Q: The target is Immunity protein 50: MRITLTALHSDPSSALWVDFRCAFGEGRGQWLGAPPQVAQEHEVELSLEDEFRWQHNLWASAGPEPQMTRDKDGLHITGQLLQVDEDGGAALAIGASIILLSVQGCTRPLPGFISLLARQVSLQPLAL
The starting binder is a nanobody: QVQLVESGGGSVQAGGSLRLSCVASGDISSFAAMGWFRQAPGKEREGVAALIIGFGLTYYADSVKGRFTVSLDNAKNTVYLQMNSLKPEDTALYYCAAQDPGSYVDINPGTFQYWGQGTQVTVSA

Co-folded model of the target and the binder:
Amino acid sequence: MRITLTALHSDPSSALWVDFRCAFGEGRGQWLGAPPQVAQEHEVELSLEDEFRWQHNLWASAGPEPQMTRDKDGLHITGQLLQVDEDGGAALAIGASIILLSVQGCTRPLPGFISLLARQVSLQPLAL
Amino acid sequence: QVQLVESGGGSVQAGGSLRLSCVASGDISSFAAMGWFRQAPGKEREGVAALIIGFGLTYYADSVKGRFTVSLDNAKNTVYLQMNSLKPEDTALYYCAAQDPGSYVDINPGTFQYWGQGTQVTVSA
Repeated sequence: MRITLTALHSDPSSALWVDFRCAFGEGRGQWLGAPPQVAQEHEVELSLEDEFRWQHNLWASAGPEPQMTRDKDGLHITGQLLQVDEDGGAALAIGASIILLSVQGCTRPLPGFISLLARQVSLQPLAL
Repeated sequence: QVQLVESGGGSVQAGGSLRLSCVASGDISSFAAMGWFRQAPGKEREGVAALIIGFGLTYYADSVKGRFTVSLDNAKNTVYLQMNSLKPEDTALYYCAAQDPGSYVDINPGTFQYWGQGTQVTVSA
């Protein structure tokens, strides 16, 4: 996923967090690479380490447009949930990207559009 | 070291078919994804098709959707690209690529770590 960094947030006792813009809107995540600078463009792997539970932090969505927003509660993503296996491994499509998730209790027919709230978000920058 | 070897390229007339093969030196079940990319002269390398190994999910570029099919033979450590209804604009050097394990898959060349040498496909009008 291509992103542009818009802000950096560091905690002396913890990791670097970044705000970013992408094709689907805006996000925030923990930066797993060398310290970057605002306005840099990066190709990144987006990971969501949360345990997602139907009707708790993952819900049905009406509309097919991939979206990403951030607020005080975390990272909000709308995308298409393609598949959930019997162990809860799941594939979420957002544009041309697939994010692999842990999902429990999903009872809706798939594929289907969902929205989620993620709080364990990381960004791994890739060599170009 | 992982090695990827493409074969099956060649020259065909428009409307023809080709099947590309990519043999991996390692166990392909250890990758997150494998895919096919192409580069025409004077253009950037672009994603054609990809297969997400653990889920058996496939992606296609809009320009090839319905004409190309990516498939996997685990027993032969081989990924195929079946190309049907070929057009002159499909003329390119075709690359096989593989992505290390992870929680993210994209048909972007920047997310793939291993690349073959490429096989030429030429489609004449």
How does it sit on the target?

A: It has no reliable predicted placement. All structures and outcomes here come from computational predictions assessed at the interface, rather than from measurement. Residues are numbered sequentially along each chain, without an antibody scheme.

Q: Say whether editing the binder's Phe55 to Leu, in CDR2, raises binding.

A: It doesn't; it lowers predicted binding. Neither version docks convincingly, so contacts cannot explain why. The start remains the working design.

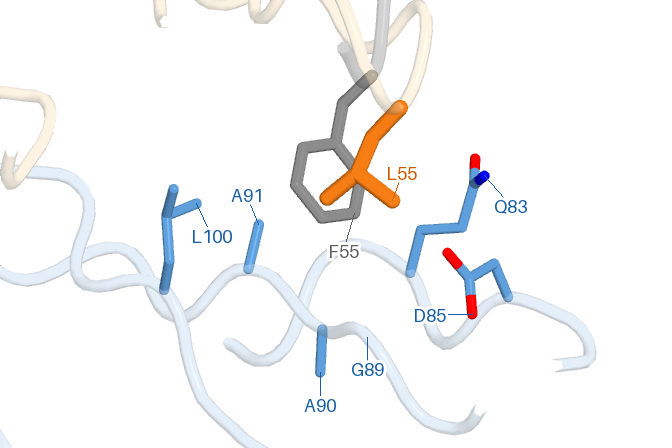
Phe55 to Leu, with the old side chain gray, the new one orange, and target residues including Gln83, Ala91 and Leu100 blue. Only one of the repeated predictions is pictured each time, with dashes for its possible hydrogen bonds; the discussion ignores those that don't recur across predictions.

Q: Say we engineer Gln99 to Arg and Gly110 to Leu into CDR3. Gain, loss, or no real change?

A: A large predicted gain. A defined pose emerges, with Arg99 forming a salt bridge to target Glu45 and Leu110 resting against target Glu43 and Leu126. Charge pairing and added nonpolar surface could both help, though their shares are unknown. Both edits enter the working design.

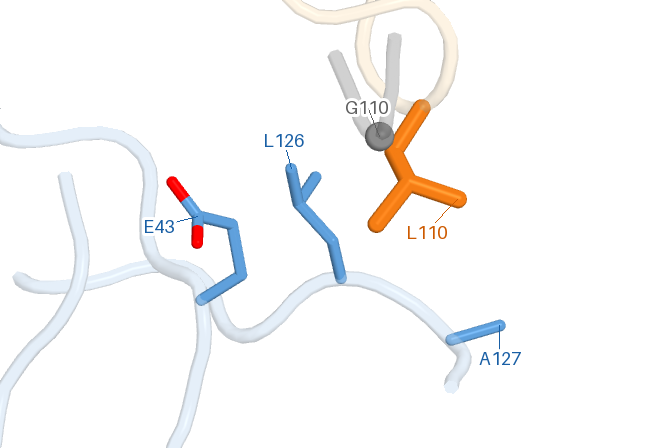
Gly110 to Leu, with target Glu43, Leu126 and Ala127.

Q: Tell me if Tyr104 to Gly, in CDR3, compromises binding.

A: Yes, predicted binding is compromised. The tyrosine hydrogen-bonds to the target's Met1 backbone and Ser97, and lies against its Glu45, Leu46, Ser97 and Ile99. Glycine only grazes the surface. Binder Asp106 takes over the hydrogen bonds, which suggests that the ring's packing is what is missed. Tyr104 stays.

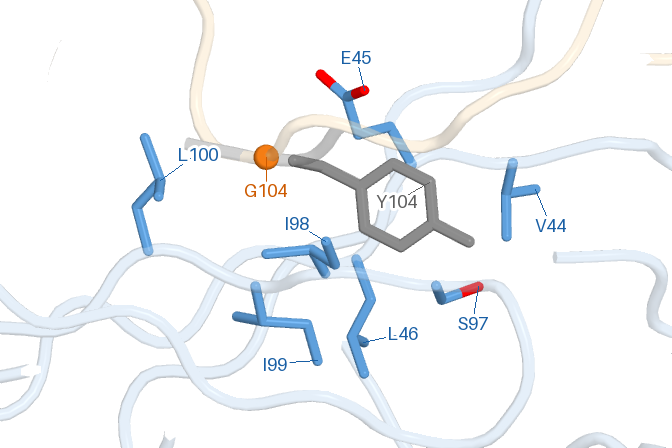
Tyr104 to Gly, with target Glu45, Leu46, Ser97 and Ile99.

Q: Does Asp106 to His, in CDR3, enhance binding?

A: No, modelled binding is essentially unaltered. The edit removes a negative charge near target Glu43 and adds contact with target Ala96, but binder Tyr104 loses its packing against target Ile99. These effects may cancel. Asp106 is kept.

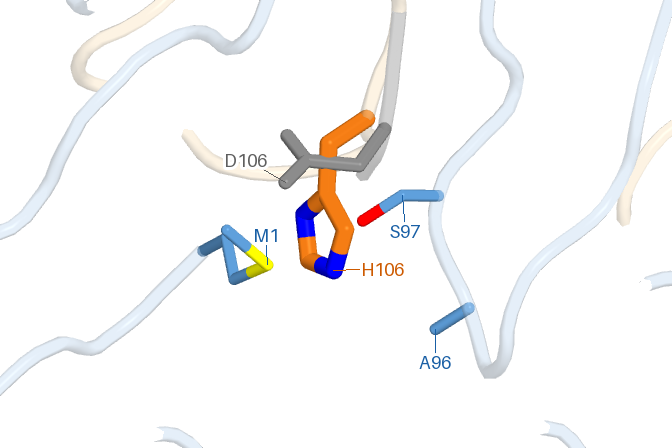
Asp106 to His, with target Met1, Ala96 and Ser97.

Q: I wonder how recognition responds to Leu57 to Phe in CDR2, with Ser103 to Thr and Asp106 to Ala in CDR3.

A: Predicted recognition suffers. Phe57 keeps contact with target Leu82 and adds Ile98, Thr103 preserves serine's hydrogen bonds, and Ala106 largely loses touch with target Ser97. These small shifts reveal no clear culprit, and all three edits are dropped.

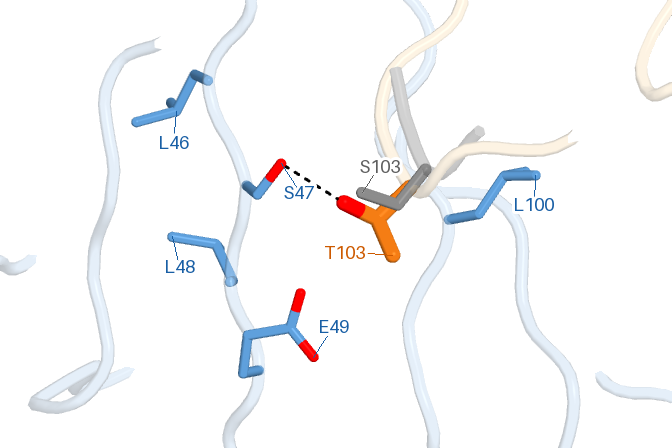
Ser103 to Thr, with target Ser47, Glu49 and Leu100.

Q: Say whether Ser103 to Arg raises binding.

A: It does, in the prediction. Arginine gives up serine's hydrogen bond to target Ser47 and lies against target Glu49, keeping the backbone bond to target Leu100. A long, positive side chain plausibly suits that acidic loop position. Arg103 joins the working design.

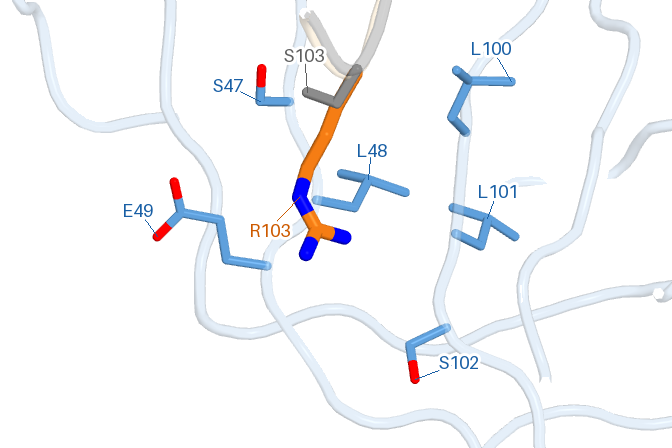
Ser103 to Arg, with target Ser47, Glu49 and Leu100.

Q: Say we put Thr111 to Ile into CDR3. Gain, loss, or no real change?

A: A computed gain. Both side chains contact target Glu45 and Leu126, but the more hydrophobic isoleucine probably suits the leucine better. The edit carries forward, although binder Asp106 and Leu110 lose their packing against target Ser97 and Glu43, respectively.

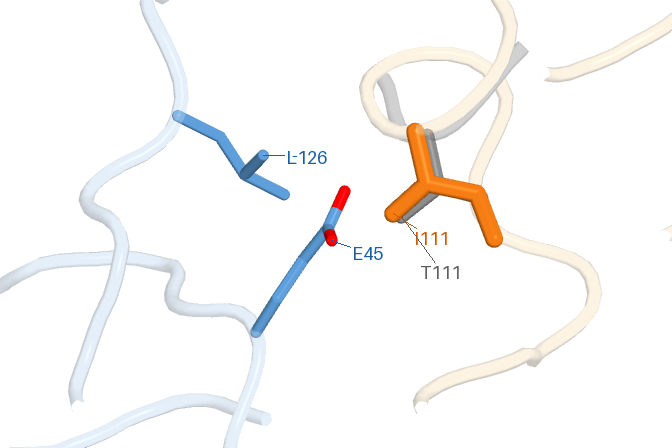
Thr111 to Ile, with target Glu45 and Leu126.

Q: Tell me if Gly54 to Lys in CDR2, with Asp100 to Gln and Ile107 to His in CDR3, compromises binding.

A: It doesn't; it strengthens predicted binding. Where glycine hardly reaches target Asp85, Lys54 forms salt bridges with both Asp85 and Asp87. Binder position 100 has no consistent contact either way, and His107 just brushes target Ala96. Elsewhere, binder Asp106 gains a hydrogen bond to the target's Met1 backbone, while Phe55 loses its backbone bond to target Gln83. Lysine looks the likeliest contributor, but this round does not isolate it. All three edits are kept.

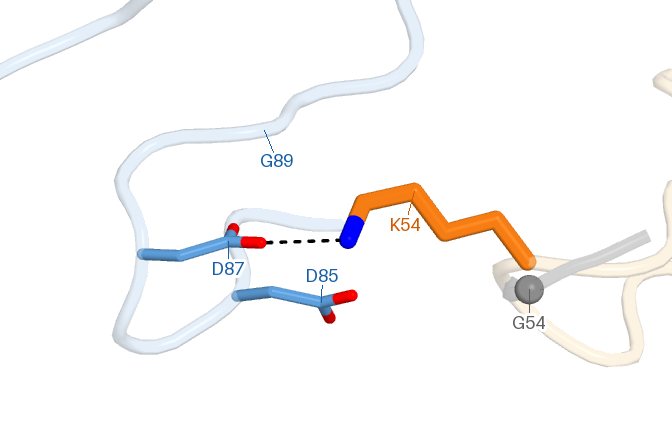
Gly54 to Lys, with target Asp85, Asp87 and Gly89.

Q: Does Val105 to Ser, in CDR3, enhance binding?

A: No, it sharply reduces predicted binding, leaving no dependable pose. Val105 pairs backbone to backbone with target Ile98, on a strand. Serine could make the same bond, so valine's preference for an extended shape may be what holds this segment in line. Val105 stays.

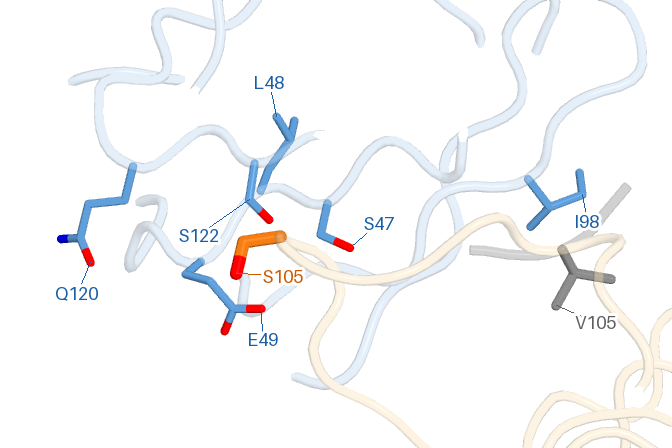
Val105 to Ser, overlaid on the working design's pose, with target Ser47, Glu49 and Ile98.

Q: Help me understand how Arg103 to Tyr, His107 to Phe and Asn108 to Arg, all in CDR3, affect recognition.

A: Predicted recognition looks essentially the same. Tyr103 lies against target Ser47 and Glu49 but lacks the salt bridge that Arg103 by now makes to Glu49. Arg108 replaces a hydrogen bond to target Glu43 with a salt bridge, Phe107 only skims target Ile98, and binder Ile111 loses its packing. Gains and losses seem to balance, and the working design stands.

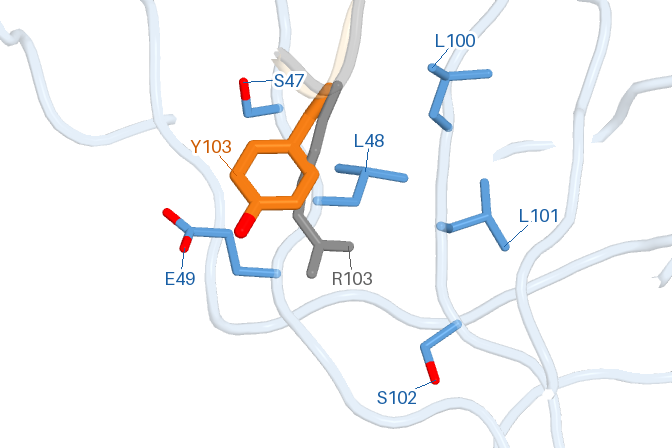
Arg103 to Tyr, with target Ser47, Glu49 and Leu100.

Q: Say we combine Gly102 to Ala with Val105 to Ser in CDR3. Gain, loss, or no real change?

A: A large predicted loss, with no settled placement. In the working design, Gly102 lightly touches target Leu100 and Val105 bonds to target Ile98. The serine edit alone already unsettles the pose, so alanine's effect cannot be read. Neither is kept.

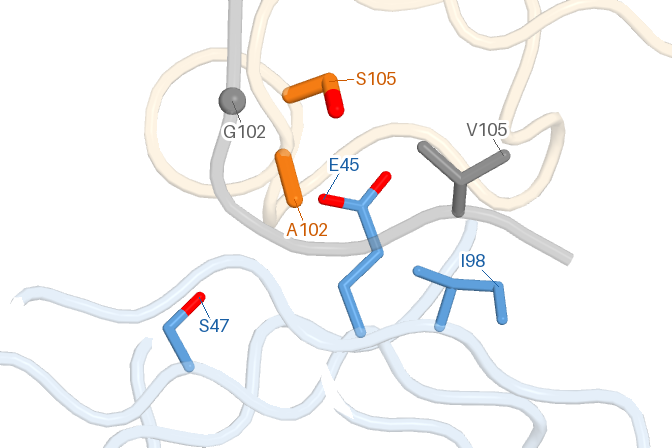
Val105 to Ser and Gly102 to Ala, overlaid on the working design's pose, with target Glu45, Ser47 and Ile98.

Q: Tell me if Leu57 to Val, Tyr104 to Lys and Asn108 to Gly together compromise binding.

A: Yes, predicted binding is severely compromised, and the pose becomes uncertain. The edits shorten the side chain meeting target Leu82, remove the ring lying over target Glu45 and Leu46, and delete the amide at target Glu43. Any of these could contribute, and none carries forward.

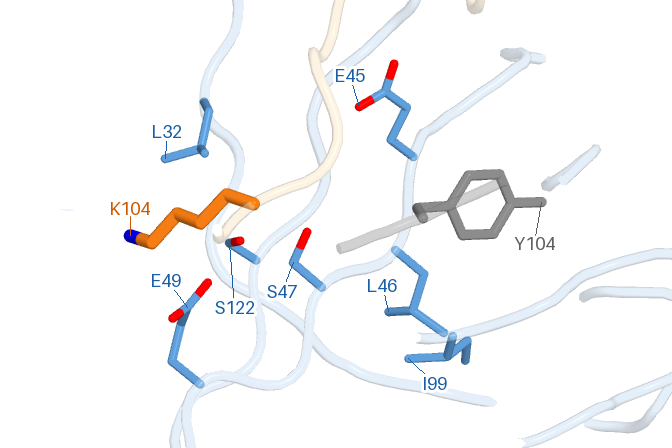
Tyr104 to Lys, overlaid on the working design's pose, with target Glu45, Leu46 and Ile99.

Q: Does the variant with Arg103 to Tyr, Asp106 to Ile and His107 to Lys enhance binding?

A: No, modelled binding falls steeply, and no trustworthy pose remains. The original residues supply a salt bridge to target Glu49, a hydrogen bond to target Met1 and a glancing touch on target Ala96. Tyr103 is tolerated in an earlier round, which points tentatively to the other edits or the combination. The working design is unchanged.

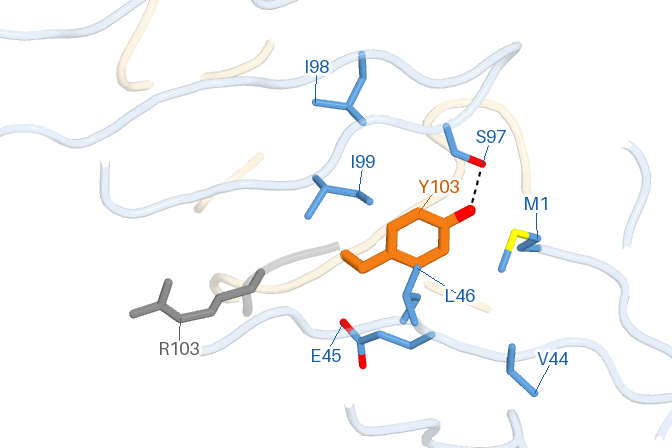
Arg103 to Tyr, with target Met1, Glu45, Ser97 and Ile98.

Q: I wonder what Tyr104 to Trp, Leu110 to Ala and Ile111 to Glu do to recognition.

A: Predicted recognition suffers greatly. Trp104 packs broadly but lacks tyrosine's hydrogen bonds to target Met1 and Ser97. Ala110 scarcely reaches target Leu126, and Glu111 loses contact with target Glu45, perhaps through charge repulsion. The effects cannot be separated, and all three edits are discarded.

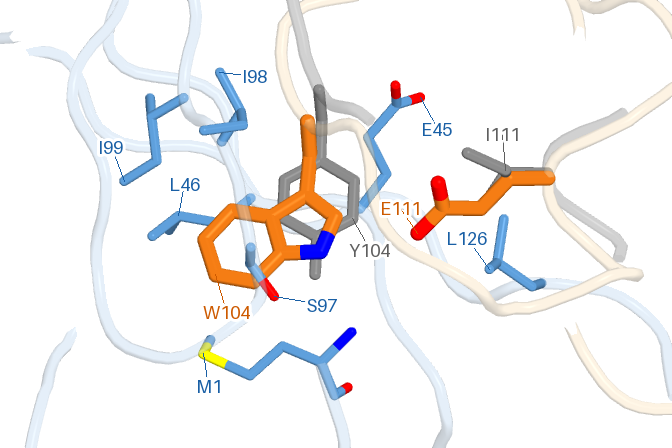
Tyr104 to Trp and Ile111 to Glu, with target Met1, Glu45, Ser97 and Leu126.

Q: Say whether Ile28 to Thr, in CDR1, raises binding.

A: It doesn't; predicted binding is about flat. Neither residue makes lasting contact with the target, which probably explains the indifference. Ile28 stays.

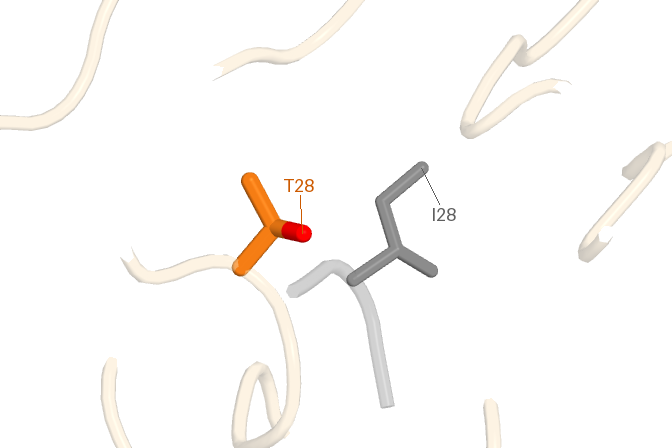
Ile28 to Thr, with no target residue near enough to draw.

Q: Which design is best overall?

A: The working design from round eight, which has a confident modelled interface and far better predicted binding than the start. It carries Gly54 to Lys, Gln99 to Arg, Asp100 to Gln, Ser103 to Arg, Ile107 to His, Gly110 to Leu and Thr111 to Ile.

Its sequence is: QVQLVESGGGSVQAGGSLRLSCVASGDISSFAAMGWFRQAPGKEREGVAALIIKFGLTYYADSVKGRFTVSLDNAKNTVYLQMNSLKPEDTALYYCAARQPGRYVDHNPLIFQYWGQGTQVTVSA

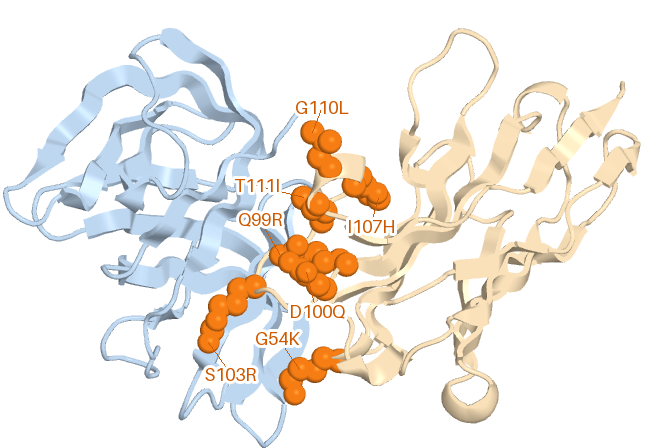
The whole final complex, with the target pale blue, the binder pale orange and side chains that differ from the start as orange spheres.

Q: What does this target want from a binder?

A: The predictions favor a CDR3 that pairs with a target strand, joining the backbones of binder Arg103 and Val105 to target Leu100 and Ile98. Between them, Tyr104 supplies aromatic packing and hydrogen bonds.

Around that core, they favor positive side chains facing acidic ones: binder Lys54 at target Asp85 and Asp87, Arg99 at Glu45, and Arg103 at Glu49. Nonpolar side chains fill out the interface, with binder Leu110 and Ile111 against target Leu126, and binder Ile52, Phe55 and Leu57 against target Ile98, Leu100 and Leu82, respectively.

They argue most directly against serine at binder position 105 and glycine at 104. Shrinking Leu110 or making position 111 acidic also looks risky, though that evidence comes only from combined edits.